Student: What surface does the binder cover? The target is a bacterial DUF4065 domain-containing protein, and the binder is a 63-residue minibinder.

Target: MKALYVAKYILAKCTNDGHPISNLQLQKILYYIQYEFLTKYDEPLFEDDFEAWKFGPVIPSIYYKYCAGGSLKIISNDNADEDFNDLYLNQKYVIDEIVEKQRIKYPWNLVNEVHKKNKAWDKVFSQGAGSGKIIQQKDIKENGF

Starting binder: MSKTIRRKIIAILRKGIARLRERLKRSDLSPEERKDTEDSLVEELAWLSYFLEEDAKAAAAAQ

Predicted structure:
Amino acid sequence: MKALYVAKYILAKCTNDGHPISNLQLQKILYYIQYEFLTKYDEPLFEDDFEAWKFGPVIPSIYYKYCAGGSLKIISNDNADEDFNDLYLNQKYVIDEIVEKQRIKYPWNLVNEVHKKNKAWDKVFSQGAGSGKIIQQKDIKENGF
Amino acid sequence: MSKTIRRKIIAILRKGIARLRERLKRSDLSPEERKDTEDSLVEELAWLSYFLEEDAKAAAAAQ
Repeated sequence: MKALYVAKYILAKCTNDGHPISNLQLQKILYYIQYEFLTKYDEPLFEDDFEAWKFGPVIPSIYYKYCAGGSLKIISNDNADEDFNDLYLNQKYVIDEIVEKQRIKYPWNLVNEVHKKNKAWDKVFSQGAGSGKIIQQKDIKENGF
Repeated sequence: MSKTIRRKIIAILRKGIARLRERLKRSDLSPEERKDTEDSLVEELAWLSYFLEEDAKAAAAAQ
């Protein structure tokens, strides 16, 4: 499915739970989710590629969609329980656990976690030389964290 | 990322930074609101620095 669909679910859940999140948090949570599906289910949840940016893996179209509010929390008017029927209940369960665990972390701690030396982001970003390069799904699966 | 999109993001960040700096001039912010605004400013400045560096790299590579 498209990453934007999953992103809208995450934002709806977080707003509905009274815990809205920022664009930076959203990007890292999407990366955690994709890693989980690649490692435990041997399939990506969404088709979109991550790029290696300075502050971690980013899906550029999603960053651009939500960048107008800057670093502010993103408020959704969607209903997480009713508006996302293309997600199966077992997929929602996996997403919800990751979101609830990761959204309580300080955003710069999430950045530090994806910046671990010799992991997928670090190898691709290569101290800036690989800025904007795609982090391949196989590299996320094998070396994402 | 295209040069056009990168420059749009830079413009958005500059406007956001200006709004955050104006907000910090308010005397009616709670300590939590002030801290949240300061944290946002740090983040947007960090993103702006990154995109300006990328823009400069692209300009240098075109020479």

Tutor: The binder's two helices lie across an aromatic patch formed by the target's Trp53, Phe55, Tyr63 and Tyr64. They also cover its loop from Cys67 to Lys73 and reach Leu24 and Trp108. All structures and outcomes here are computed, so any effect on binding is a model's estimate and has not been measured. Each trial makes swaps in the reference, the best binder so far.

Student: What does Glu44→Gly do in the second helix?

Tutor: The modelled interface improves, making this the reference. The glutamate lay against target Gly70 and hydrogen-bonded to Ser71. Glycine bonds to Ser71 through its backbone, while binder Glu43 gains a bond to the backbone of target Leu24. Removing the side chain may let the helix sit closer to the loop.

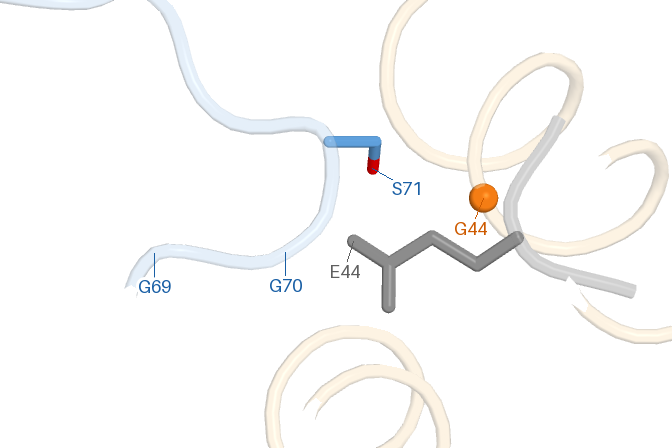
Glu44→Gly beside target Gly69, Gly70 and Ser71, with the old side chain gray, the new residue orange and the target's residues blue. In every panel, a dashed line is a polar contact in that particular model; a bond that most other predictions lack is treated as absent in the text.

Student: And Phe51→Leu?

Tutor: It ranks worse, so Phe51 stays. Its ring rests against target Trp53 and Tyr63, whereas leucine only grazes Trp53. Leucine is hydrophobic too, but probably lacks the reach and flat face to meet both rings.

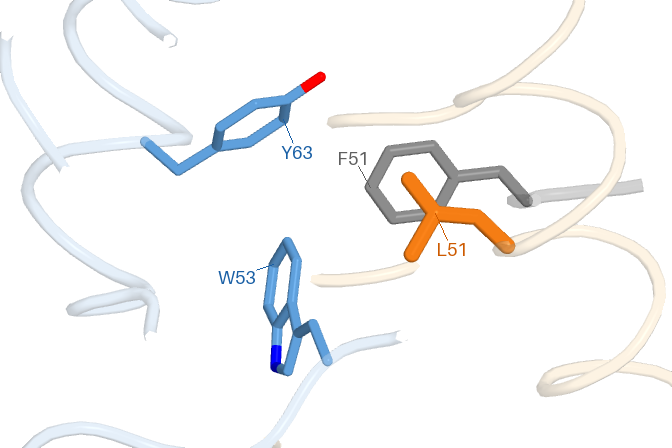
Phe51→Leu with target Trp53 and Tyr63.

Student: What about its neighbour, Tyr50→His?

Tutor: The ranking is about the same, and Tyr50 is kept. Histidine still lies against target Trp53 and Lys54 but loses the hydrogen bond to Ser131, which suggests that bond adds little.

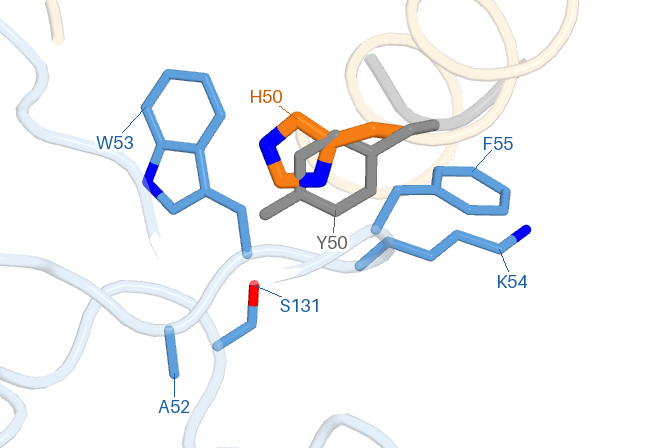
Tyr50→His near target Trp53, Lys54, Phe55 and Ser131.

Student: How does Ser40→Gln fare?

Tutor: By the model, this design is more likely to bind, and it becomes the reference. The backbone bond to target Ser71 persists, and the longer side chain reaches Leu72, plausibly covering more of the loop.

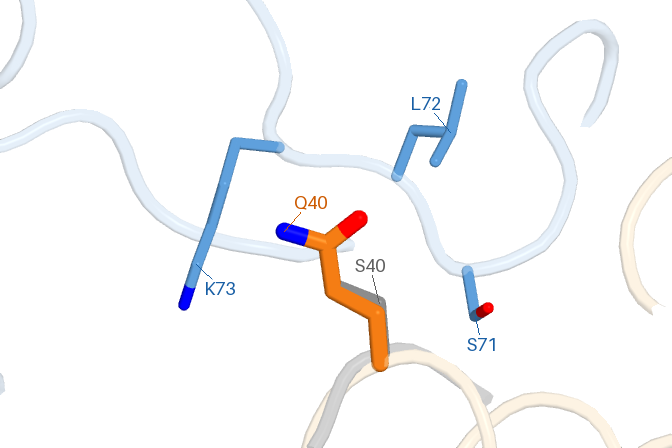
Ser40→Gln beside target Ser71, Leu72 and Lys73.

Student: And Lys57→Arg?

Tutor: The modelled interface is essentially unchanged, so Lys57 remains. Both positively charged side chains merely brush target Gly128 and Ser131, at the fringe of the site.

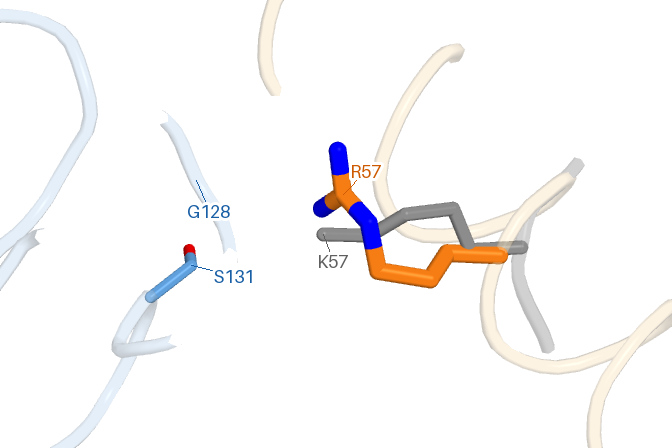
Lys57→Arg near target Gly128 and Ser131.

Student: What happens with Ile9→Arg + Glu43→Ala?

Tutor: The pair ranks far worse and is dropped; the model cannot place the binder with confidence. Ile9, in the first helix, nestles against target Tyr63, Tyr64 and Cys67, while Glu43 hydrogen-bonds to Ser22 and the Leu24 backbone. Charge in a hydrophobic spot could hurt, as could losing those bonds, but the two effects cannot be separated.

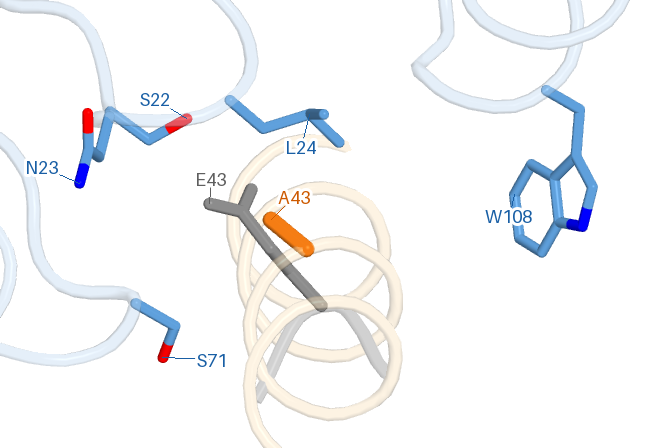
Glu43→Ala, one of the paired swaps, with target Ser22, Leu24, Ser71 and Trp108.

Student: What does Glu54→Tyr do?

Tutor: The modelled interface deteriorates, so Glu54 stays. It hydrogen-bonds to target Ser131, whereas tyrosine finds no lasting partner. Binder Tyr50 also loses its contacts with target Phe55 and Ser131, so the ring may unsettle this end of the helix.

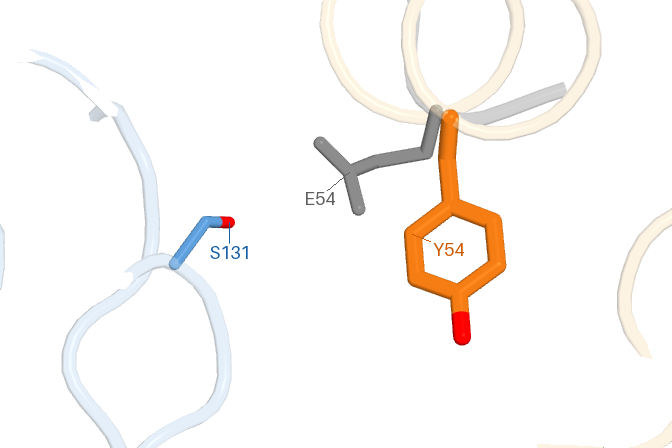
Glu54→Tyr near target Ser131.

Student: And Ile5→Glu + Ile12→Ala, both in the first helix?

Tutor: Together they rank better, and both enter the reference. Ile5 has no consistent target contact by this stage, while Glu5 leans on target Tyr64. Ala12 touches target Ala68, as isoleucine did. Binder Gln40 shifts from target Leu72 to Lys73, bonding to its backbone. The binder may be settling differently, though this trial cannot credit either swap alone.

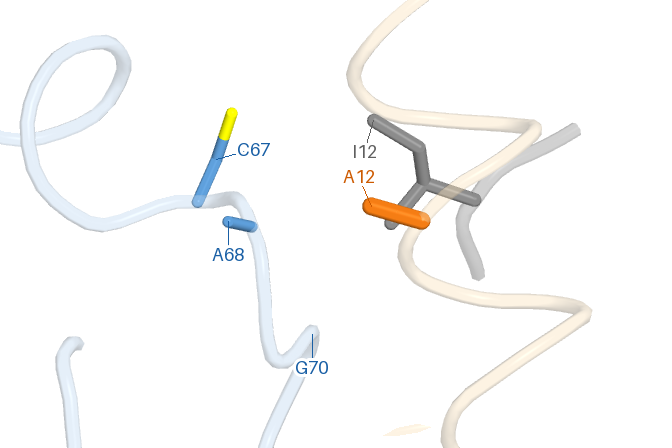
Ile12→Ala, one of the paired swaps, with target Cys67, Ala68 and Gly70.

Student: What about Glu5→Asp + Trp47→Asn?

Tutor: The design is far less likely to bind, by the model, which finds no reliable placement for it. Neither swap is kept. Trp47 spans target Leu24, Trp53, Phe55 and Tyr63, a hydrophobic surface that small, polar asparagine could hardly cover. That is the likelier cause, but shortening Glu5 beside target Tyr64 may contribute.

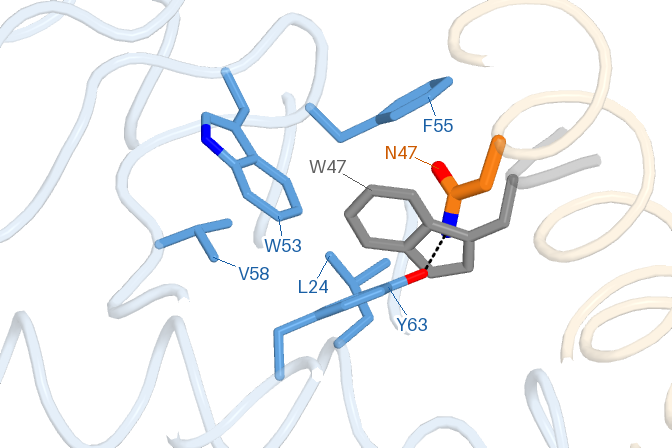
Trp47→Asn, one of the paired swaps, among target Leu24, Trp53, Phe55 and Tyr63.

Student: How does Ile9→Gln do?

Tutor: It ranks far worse, and Ile9 stays. Glutamine still touches target Tyr63 and Cys67, even hydrogen-bonding to Tyr63, but loses Tyr64. Binder Met1 and Phe51 also come away from target Trp53. A hydrogen bond seems a poor trade for a snug hydrophobic fit here.

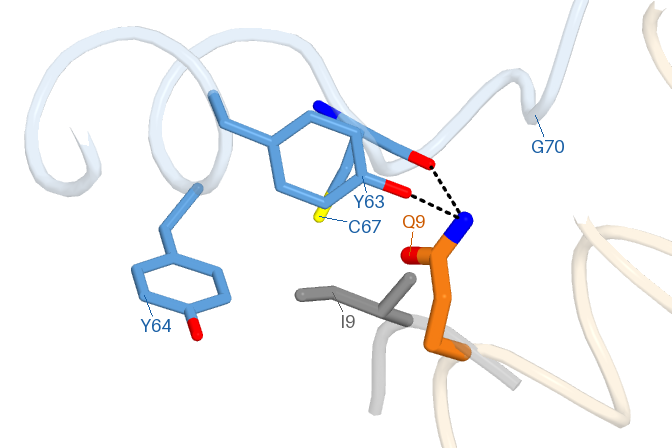
Ile9→Gln with target Tyr63, Tyr64 and Cys67.

Student: And Ile9→Val + Glu43→Met?

Tutor: The modelled interface deteriorates sharply, so the reference holds. Valine keeps isoleucine's partners. Methionine touches target Leu24, Pro107 and Trp108 but gives up Ser71 and the bond to Ser22, and binder Gly44 loses its bond to Ser71. Those polar losses could matter, but the smaller valine may share the blame.

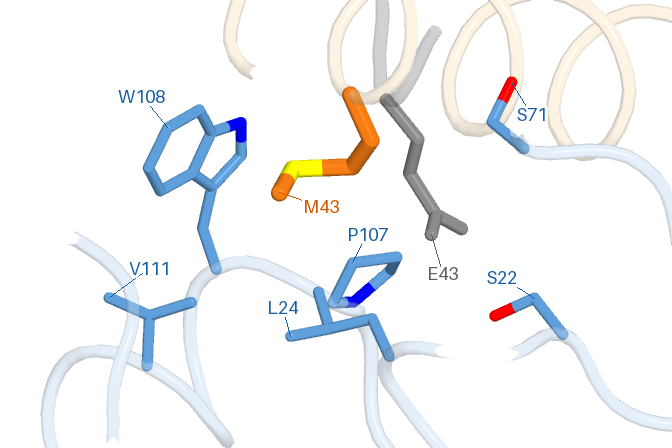
Glu43→Met, one of the paired swaps, near target Ser22, Leu24, Ser71, Pro107 and Trp108.

Student: What does Leu20→Trp do?

Tutor: It ranks far worse and is discarded. Either residue meets target Leu72, but with tryptophan, binder Gln40 and Gly44 lose their bonds to target Lys73 and Ser71, respectively. The bulky ring probably pushes the binder away from the loop.

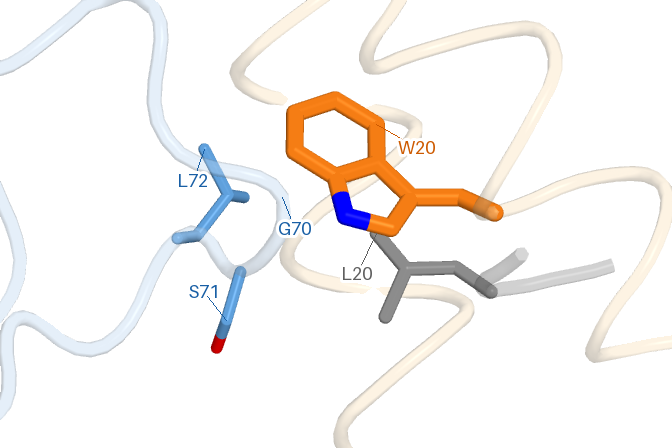
Leu20→Trp beside target Gly70, Ser71 and Leu72.

Student: What about Ile9→Val + Ala46→Thr?

Tutor: By the model, binding is much less likely, and neither is adopted. Valine loses target Tyr64 this time, while threonine meets Phe55 and Trp108 just as alanine does. Such modest contact changes hardly explain the drop. Both valine designs fare badly, which casts suspicion on it, but each carries another swap.

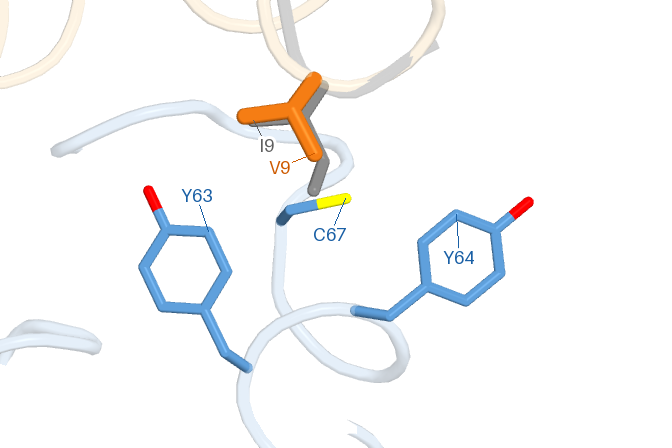
Ile9→Val, one of the paired swaps, with target Tyr63, Tyr64 and Cys67.

Student: And Arg19→Leu + Gln40→Tyr?

Tutor: This pair ranks far worse, leaving the reference as it is. Position 19 only skims target Leu72 either way. Tyr40 reaches target Ser22 and hydrogen-bonds to Gln25, but forfeits the bond to the Lys73 backbone. New contacts need not mean a better fit, although losing Arg19 could also matter.

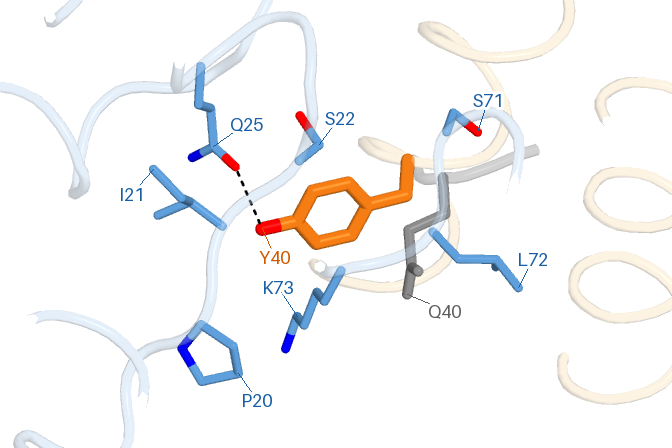
Gln40→Tyr, one of the paired swaps, near target Ser22, Gln25, Ser71 and Lys73.

Student: How does Asp39→Val fare?

Tutor: Its ranking is level with the reference, so Asp39 remains. Valine keeps the contact with target Tyr106 and adds Pro107. This position appears to accept either a charged or a hydrophobic side chain.

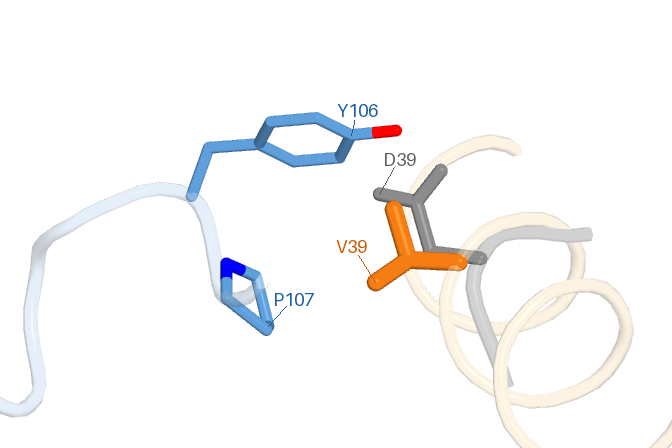
Asp39→Val with target Tyr106 and Pro107.

Student: And Ala12→Ile, restoring the starting residue?

Tutor: The modelled interface deteriorates, and Ala12 stays. Both touch target Ala68, but with isoleucine, binder Glu5 loses target Tyr64, binder Ile9 loses Cys67, and binder Gln40 loses its Lys73 bond. So alanine helps, at least alongside Glu5, probably by letting the first helix lie closer.

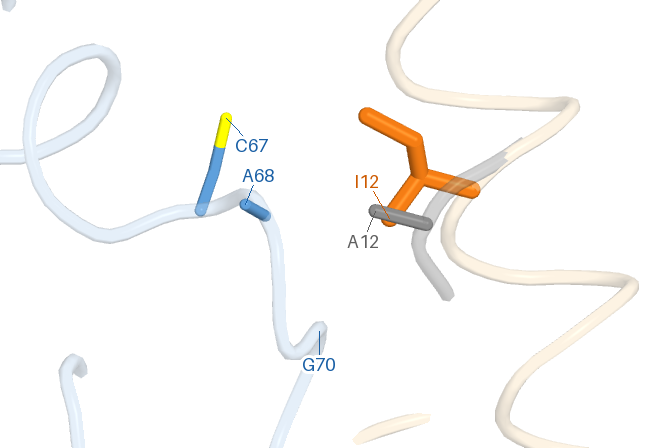
Ala12→Ile with target Cys67, Ala68 and Gly70.

Student: Which design is best overall?

Tutor: The one carrying Ile5→Glu + Ile12→Ala + Ser40→Gln + Glu44→Gly. It ranks far better than the start, and its predicted interface is confident.

Final binder: MSKTERRKIIAALRKGIARLRERLKRSDLSPEERKDTEDQLVEGLAWLSYFLEEDAKAAAAAQ

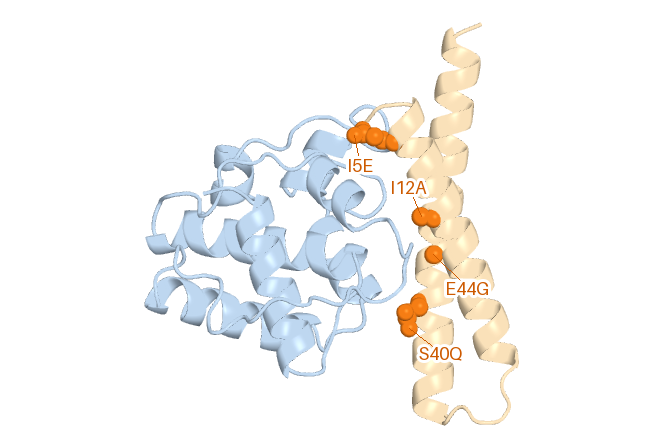
The whole final complex, with the target pale blue, the binder pale orange and the side chains that differ from the start as orange spheres.

Student: What does this target want from a binder?

Tutor: The predictions favor a hydrophobic core against its aromatic patch: binder Ile9 against target Tyr63, Tyr64 and Cys67, with the rings of binder Trp47 and Phe51 against target Trp53 and Tyr63. Single swaps support Ile9 and Phe51; the case for Trp47 rests on its contacts and a paired trial.

Along the target's Cys67 to Lys73 loop, they favor small binder residues, Ala12 and Gly44, with Gln40 reaching toward the loop's backbone. Binder Glu43 and Glu54 supply polar contacts near the target's serines, though Glu43 is never changed alone. Binder positions 39, 50 and 57 tolerate the alternatives tried.

The predictions argue against a polar side chain at binder position 9, leucine at 51, tyrosine at 54, and added bulk at 12 or 20, where the binder seems to need a close fit against the loop.